# Fitting a small helical binder to a phage PNKP phosphatase domain

The target is a polynucleotide kinase (PNKP) phosphatase domain-containing protein from the Caudoviricetes, the tailed phages. The sequence here may be just one domain of it.

Target sequence: MSEYDPLAGRTIVPKRTGVIVDIDGTLCDVTSIRHYVLVPEGVEKDFDSFHRESVHCPPHQQTLDYIRNAVEDGHDIIFVSARKEKWRQPTELFIGKHMTGLQWFGPFMRANGDVRKDFEVKRDIHTHLSRWWNIVGAIDDNPSIIALWEELGIPVEIVPGWSNEAAAAYIQGDQ

Starting design, a 69-residue minibinder: MEEKEEYIKFFKELAEEYEKDPEKAEKILEKYIEGKDSSTYIYLRLLSSLVKQKIPLPLAVSYFEEIFE

Backbone model:
């Protein structure tokens, strides 16, 4: 999309292109903290520790490469996460640590009282974002979110994060 | 209609505060969105994101007005 100055004496804003980037298992490599939430049947998941410790996790290089390619193609980088708003500060800290020198938007997150499934939350966010951006791509690791982007006709890059690493951990334990 | 005018007034005041004192503006936004529905939350977080990325105030206001109409 070529840019020109339609704003000389006007309030018209050209529609921009953007890509949607997930956090857990996508930007954030949660391998070292997955044990807090990937627990045996009957053991309570510890999402508080998971989210607090996430700031120390490394990023997935695949996701960093996707982001750099999207920036080179002229797309805005838009972070969308199903994390609850109470985790905004550590989430922003993690993004900022790995987006140094790059412009980004969000993160757009789940309201603390929103108990809907992750794909419902992200569908709603996408609907609102699509008023300002032409969403041309997404990157995510969650199968239900990948299915959402496919349903909406958005090309999705798949990170084999949670499911593949959980499977790898299982195989190691069965040796 | 009255809802639209209320949000436009809040939006203009919030955008001005972001230029003067961004930390205060963020606290005002966090308090205001507490308990609001998801469409209001998303619109106000969009505003915050646009202003933080130094999008000019008339453009940020234009985005907000478009959402309400």
């Amino acid at each position: 999309m070529s840019e020109y100055d339609p704003l000389a004496g006007r309030t018209i804003v050209p529609k921009r292109t953007g890509v949607i980037v997930d956090i857990d298992g996508t930007l954030c490599d949660v391998t070292s903290i997955r044990h807090y939430v990937l627990v045996p049947e009957g053991v309570e998941k510890d999402f508080d520790s998971f989210h607090r410790e996430s700031v120390h996790c490394p990023p997935h290089q695949q996701t960093l490469d996707y982001i750099r390619n999207a920036v080179e193609d002229g797309h805005d980088i838009i972070f969308v996460s199903a994390r609850k708003e109470k985790w905004r500060q550590p989430t922003e800290l993690f993004i900022g640590k790995h987006m140094t020198g790059l412009q980004w938007f969000g993160p757009f997150m789940r309201a603390n009282g929103d108990v809907r499934k992750d794909f419902e939350v992200k569908r709603d966010i996408h609907t609102h974002l699509s008023r300002w951006w032409n969403i041309v791509g997404a990157i995510d690791d969650n199968p239900s979110i990948i299915a959402l982007w496919e349903e909406l006709g958005i090309p999705v890059e798949i990170v084999p994060g949670w499911s593949n690493e959980a499977a790898a951990a299982y195989i190691q334990g069965d040796q | 209609m009255e809802e639209k005018e209320e949000y436009i007034k809040f939006f203009k005041e919030l955008a001005e505060e972001y230029e003067k004192d961004p930390e205060k503006a963020e606290k005002i936004l966090e308090k205001y969105i507490e308990g609001k529905d998801s469409s209001t939350y998303i619109y106000l977080r969009l505003l915050s994101s646009l202003v933080k990325q130094k999008i000019p105030l008339p453009l940020a206001v234009s985005y907000f007005e478009e959402i309400f109409e």

The target's site combines an aromatic patch (Phe105, Phe108, Trp132, Trp133) with charged neighbours such as Glu85, Arg88 and Asp124. The binder meets it with helices 3 and 4.

Nothing here is measured in a lab: every structure and outcome is a computed prediction. Each variant is compared with the parent sequence, the best design up to that point. Edited residues always belong to the binder.

## Helix 4 and the target's N-terminal segment

Q: Binder Leu59 rests against target Leu7, while Ser62 has no steady partner. Would Leu59Met with Ser62Glu be worth keeping?

A: Not especially; predicted binding hardly changes, and the parent sequence stays. Met59 finds no lasting contact and Glu62 only grazes target Val13, so neither seems to add much.

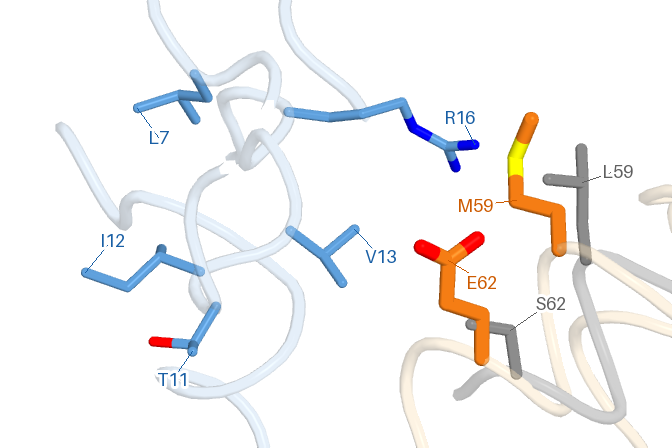
Leu59Met and Ser62Glu near target Leu7, Val13 and Arg16, with old side chains gray, new ones orange and target residues blue. Only one of the repeated predictions is pictured each time, with dashes for its possible hydrogen bonds; the text follows the consensus of the predictions, so the two can differ.

## The binding face of helix 3

Q: Arg45 forms a salt bridge with target Glu85 and lies against Phe108 and the like-charged Arg88. Would swapping in Arg45Tyr improve our design?

A: No, it is a large predicted setback. The model cannot place this variant reliably. Tyrosine has no positive charge to offer Glu85, which plausibly matters.

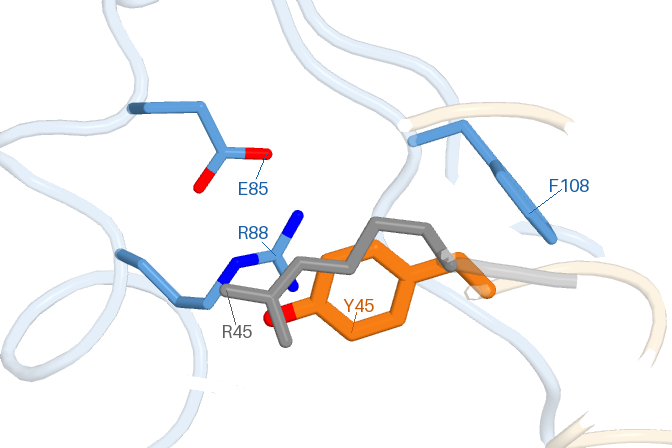
Arg45Tyr with target Glu85, Arg88 and Phe108.

Q: Gln53 hydrogen-bonds to target Gln103 and the Trp104 backbone, and touches Phe105. Ile67 leans on target Trp132, and Arg45 pairs with Glu85. Does binding rise after Arg45Leu, Gln53Trp and Ile67Val?

A: No, predicted binding falls, and the docking becomes uncertain. Both polar anchors are replaced at once, so no single edit can be blamed.

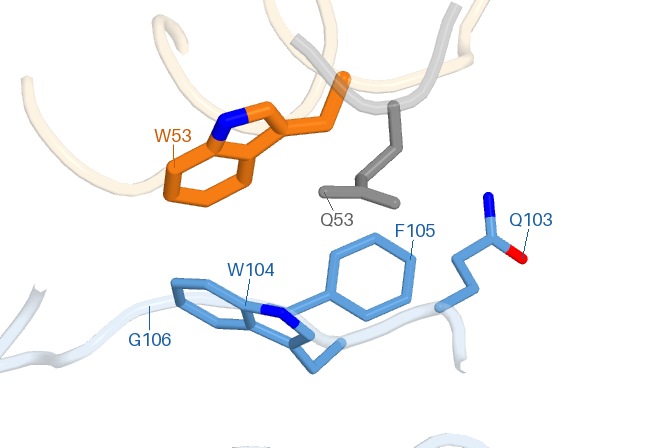
Gln53Trp, overlaid on the parent's pose, with target Gln103, Trp104 and Phe105.

Q: Quick check on Gln53Lys alone, replacing the amide that bonds to target Gln103 and Trp104: gain, loss or wash?

A: A predicted loss, with no dependable binding mode. An amide both donates and accepts hydrogen bonds, whereas lysine only donates and is longer, probably a poorer fit here.

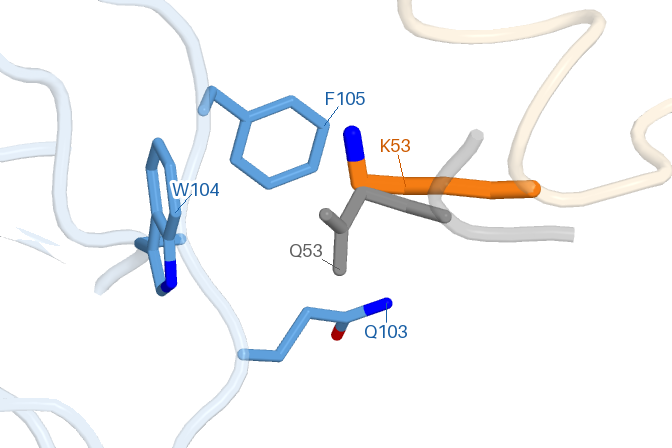
Gln53Lys, overlaid on the parent's pose, with target Gln103, Trp104 and Phe105.

Q: Arg45 bridges to target Glu85, and Lys52 just brushes target Glu92. Do Arg45Lys and Lys52Arg leave binding increased, decreased or unchanged?

A: Sharply decreased in the prediction, and the pose is unresolved. Both charges survive, so charge alone seems insufficient. Arginine's flat guanidinium group may matter at 45, though Lys52Arg could contribute.

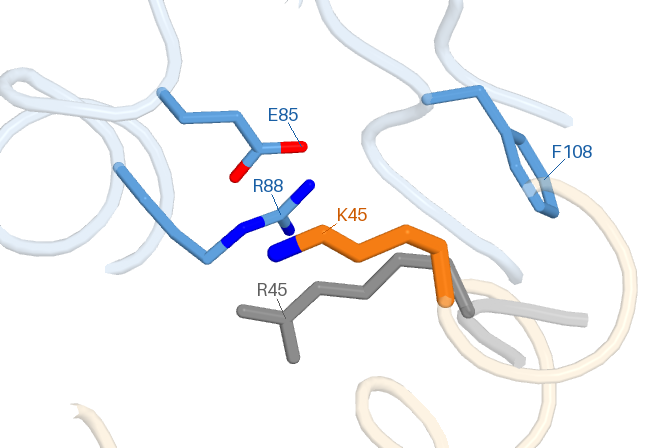
Arg45Lys with target Glu85, Arg88 and Phe108.

Q: Leu46 nestles among target Phe108, Trp132 and Trp133. Is Leu46Lys something I'd regret ordering?

A: Probably; predicted binding gets much worse, with no trustworthy placement. Burying a charge among these rings likely costs more in lost hydration than it repays.

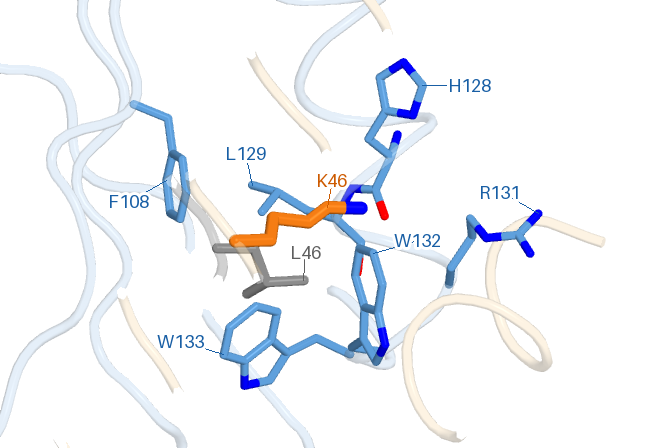
Leu46Lys, overlaid on the parent's pose, with target Phe108, Trp132 and Trp133.

Q: Ser49 hydrogen-bonds to the target's Gly106 backbone, Gln53 bonds to Gln103 and Trp104, and loop residue Asp21 has no steady contact. Would Asp21Asn, Ser49Asp and Gln53Arg be worth adopting?

A: No, predicted binding declines, and the complex is poorly defined. Putting charges at two neutral hydrogen-bonding positions may be responsible, but the edits cannot be separated.

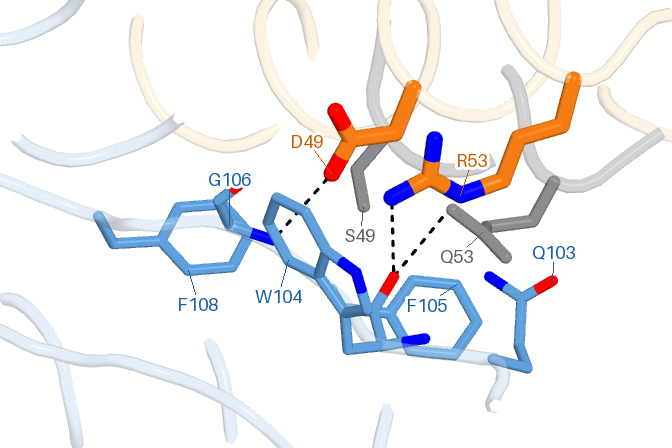
Gln53Arg and Ser49Asp with target Gln103, Trp104, Phe105 and Gly106.

Q: Leu46 sits in the target's aromatic patch, and Ile67 touches its Trp132. Would switching to Leu46Asp with Ile67Gln be an improvement?

A: No, the model shows a major setback and settles on no clear pose. Both edits turn greasy contacts polar, presumably leaving the rings poorly covered.

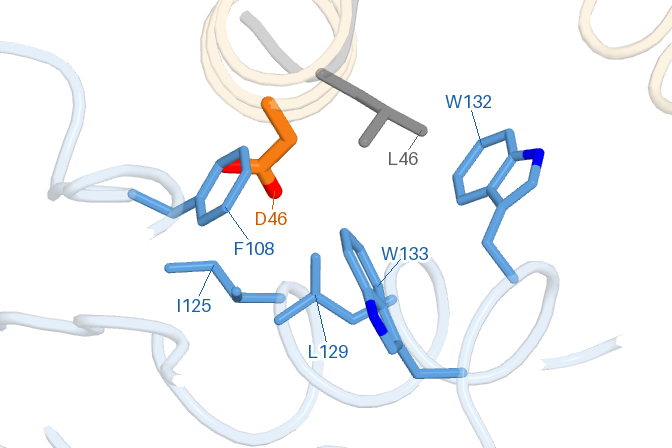
Leu46Asp, overlaid on the parent's pose, with target Phe108, Trp132 and Trp133.

Q: Leu46 contacts the same target rings, and Leu59 contacts target Leu7. Does binding rise after Leu46Glu with Leu59Ile?

A: No, it is predicted to fall, and the placement is doubtful. Leu59Ile may contribute, but the result fits a pocket that disfavors charge of either sign.

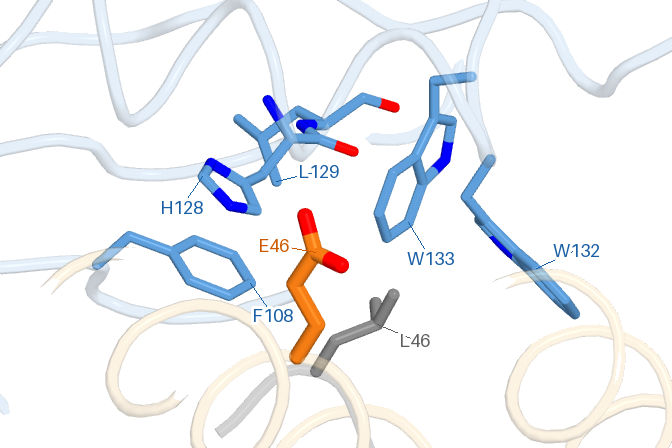
Leu46Glu with target Phe108, Trp132 and Trp133.

Q: Ile42 lies against target Asp124, Ile125 and His128, while Ser49 bonds to the Gly106 backbone. Ile42Val with Ser49Asn: gain, loss or wash?

A: A computed loss, without a reliable docking. Valine may underfill its space, or asparagine may crowd a spot suited to serine.

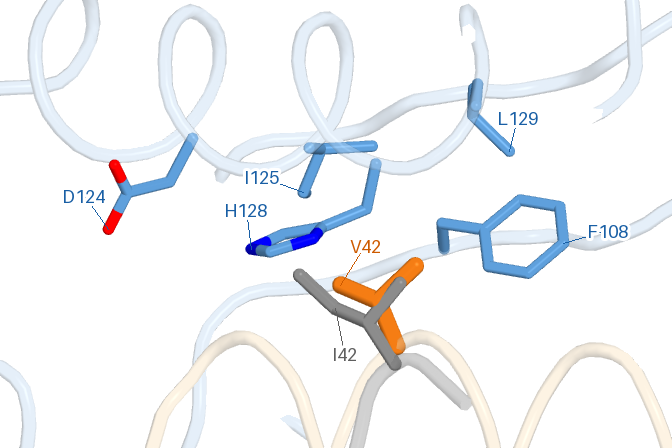
Ile42Val with target Asp124, Ile125 and His128.

Q: Arg45 pairs with target Glu85 and lies along Arg88 and Phe108. How would you classify the effect of Arg45Phe?

A: Predicted binding is greatly decreased, and the pose is uncertain. Even with an aromatic neighbour and the like-charge repulsion removed, a ring apparently cannot replace arginine.

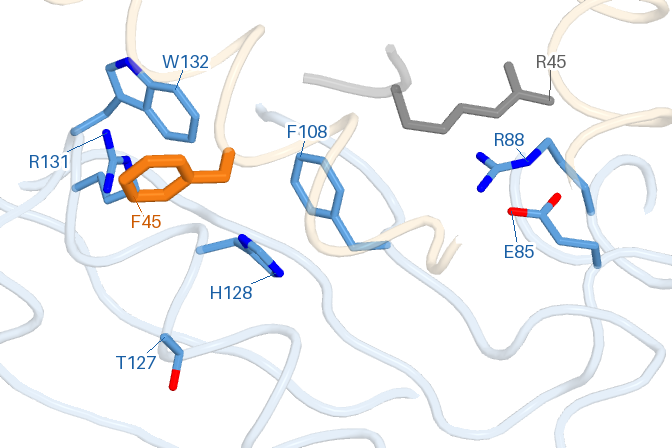
Arg45Phe, overlaid on the parent's pose, with target Glu85, Arg88 and Phe108.

Q: Ile42 touches target Asp124, Ile125 and His128, Tyr43 touches Trp132, and Lys52 skims Glu92. Would I regret ordering Ile42Asp, Tyr43Val and Lys52His?

A: Probably; modelled binding is far worse, with no convincing complex. Asp42 would put a negative charge beside target Asp124, one plausible cause among the three edits.

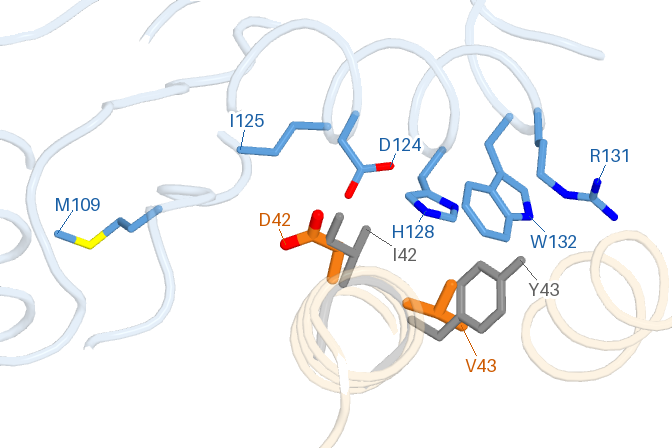
Ile42Asp and Tyr43Val, overlaid on the parent's pose, with target Asp124, His128 and Trp132.

## The two ends of helix 3

Q: Gln53 bonds to target Gln103 and the Trp104 backbone, beside Phe105. Would Gln53Asn be worth keeping?

A: Yes, predicted binding improves greatly, and this becomes the parent sequence. Asn53 keeps those contacts and also nestles against Gln103. The pose shifts: binder Ser39 now bonds to target His128 and Tyr63 to its backbone, although Glu26 approaches the like-charged target Glu85. An amide one carbon shorter may let the whole binder seat better.

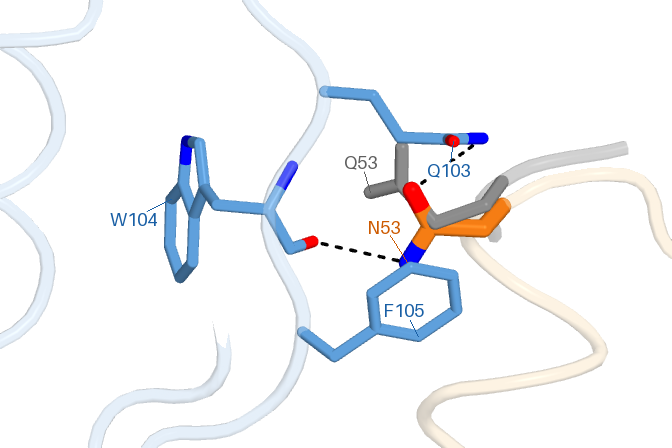
Gln53Asn with target Gln103, Trp104 and Phe105.

Q: Ser39 bonds to target His128. Tyr41 bonds to target Glu85 and the Met109 backbone and touches Ala111. Tyr63 bonds to the His128 backbone and rests on Arg131 and Trp132. Would swapping in Ser39Thr, Tyr41Val and Tyr63Val improve the design?

A: Yes, it is a predicted improvement, and all three edits carry forward. The hydrogen bonds go, but Val41 still touches Glu85 and Val63 Trp132, while Thr39 grazes Asp124 and His128. Binder Ser38 gains a bond to target Arg116, and Glu26 leaves Glu85. Less bulk may ease the fit, though no edit is isolated.

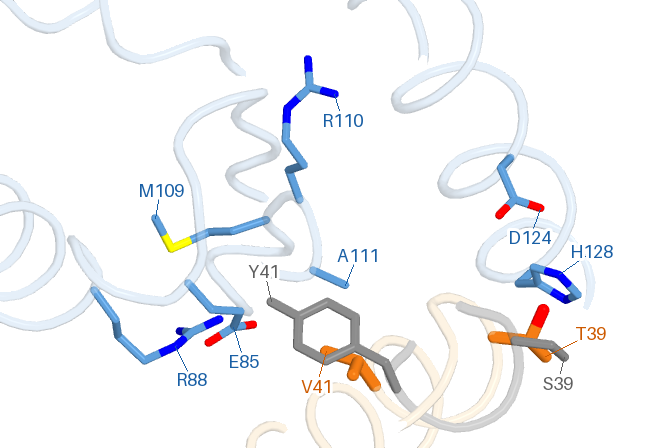
Tyr41Val and Ser39Thr with target Glu85, Met109, Asp124 and His128.

## Helices 3 and 4 around the aromatic patch

Q: Arg45 still bridges to target Glu85, Ser62 touches Thr11, and Glu66 brushes Arg131. Does binding rise after Arg45Tyr, Ser62Thr and Glu66Tyr?

A: No, it falls in the model. Tyr45 lies against Glu85 and Arg88 without a salt bridge, Thr62 loses steady contact, and Tyr66 only skims Arg131. Binder Ser38 also loses its bonds to target Arg116 and Asp124. Removing arginine is the likeliest cause, given the earlier variants.

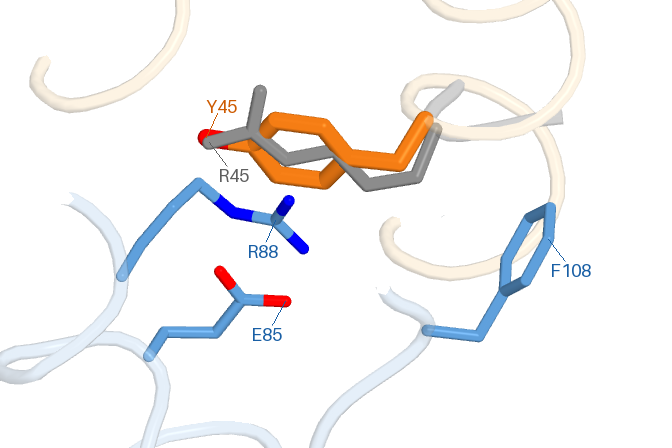
Arg45Tyr with target Glu85, Arg88 and Phe108.

Q: Leu46 contacts target Phe108 and Trp133, and Glu66 brushes Arg131. Leu46Ile with Glu66His: gain, loss or wash?

A: A predicted loss, despite new contacts. Ile46 adds target Leu129, His66 bonds to Arg131, and binder Leu50 reaches Trp133. However, binder Ser38 loses its bonds and Val41 leaves target Glu85. Isoleucine's different branching may tilt helix 3, though His66 could share the blame.

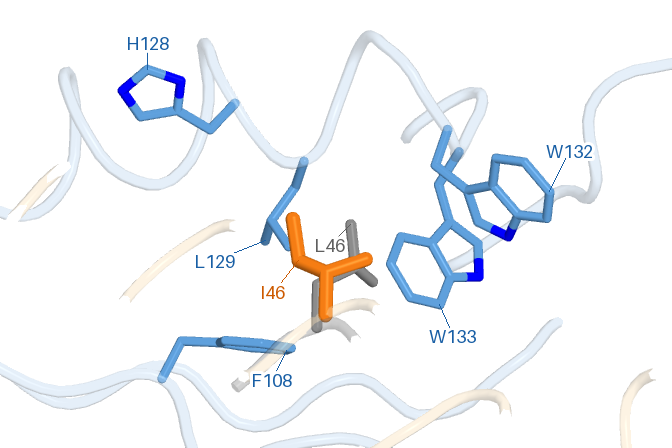
Leu46Ile with target Phe108, Leu129 and Trp133.

Q: Tyr18, in helix 1, has no steady target contact, and Leu59 now touches target Tyr4 and Trp132. How would you classify Tyr18Phe with Leu59Met?

A: Predicted binding is increased, and both edits join the parent sequence. Phe18 stays off the interface, while Met59 reaches target Arg16, Trp132 and Trp133. Binder Tyr43 and Ser62 engage Trp132 and Glu65 meets Arg10, although Leu50 leaves Trp132 and Asn53 loses its Gln103 bond. Flexible methionine may suit the shifted pose, having brought no gain alongside Ser62Glu earlier, but an indirect effect of Phe18 remains possible.

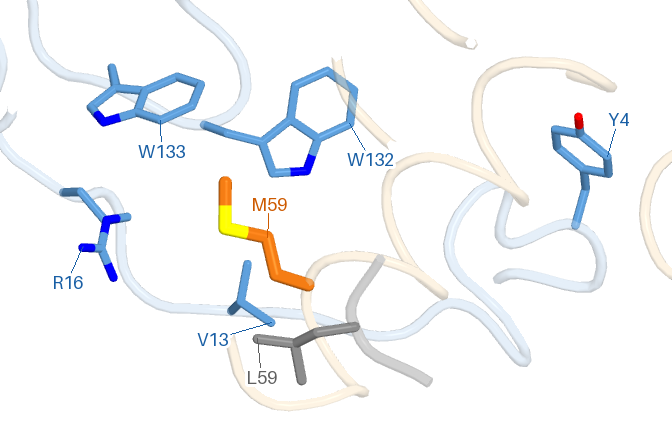
Leu59Met with target Tyr4, Arg16, Trp132 and Trp133.

Q: Tyr43 hydrogen-bonds to target His128 and rests against it and Trp132. Is Tyr43Phe something I'd regret ordering?

A: Probably; predicted binding gets worse. Phe43 keeps no steady contact, and nearby contacts reshuffle, with binder Leu46 leaving target Trp132. The hydroxyl seems to hold the ring in place.

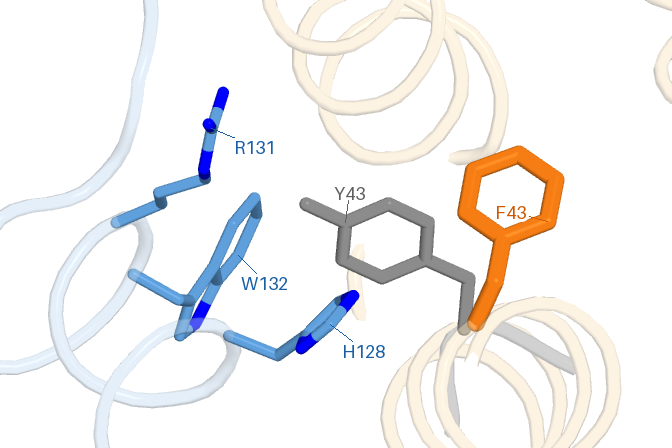
Tyr43Phe with target His128, Arg131 and Trp132.

## The whole interface

The best design carries Tyr18Phe, Ser39Thr, Tyr41Val, Gln53Asn, Leu59Met and Tyr63Val. It is predicted to bind far better than the start, with a confidently modelled interface.

Final sequence: MEEKEEYIKFFKELAEEFEKDPEKAEKILEKYIEGKDSTTVIYLRLLSSLVKNKIPLPMAVSVFEEIFE

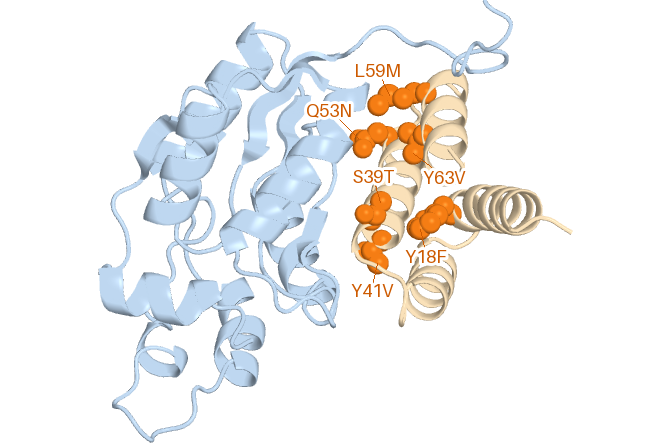
The final complex, with the target pale blue, the binder pale orange and side chains changed from the start as orange spheres.

For this target, the predictions favor a hydrophobic centre edged with precise polar contacts. Helix 3 carries the core: Leu46 among the target's aromatic rings, Arg45 paired with target Glu85, Tyr43 bonded to His128, and a short neutral amide, Asn53, at the Trp104 backbone. Ile42 and a small Ser49 also look worth keeping, though neither is tested alone.

On helix 4, the favored design covers target Trp132 with Met59 and Val63, while Glu66 and Glu69 form salt bridges with target Arg10. The predictions argue against charge at binder positions 46 and 53, replacing Arg45, and removing Tyr43's hydroxyl.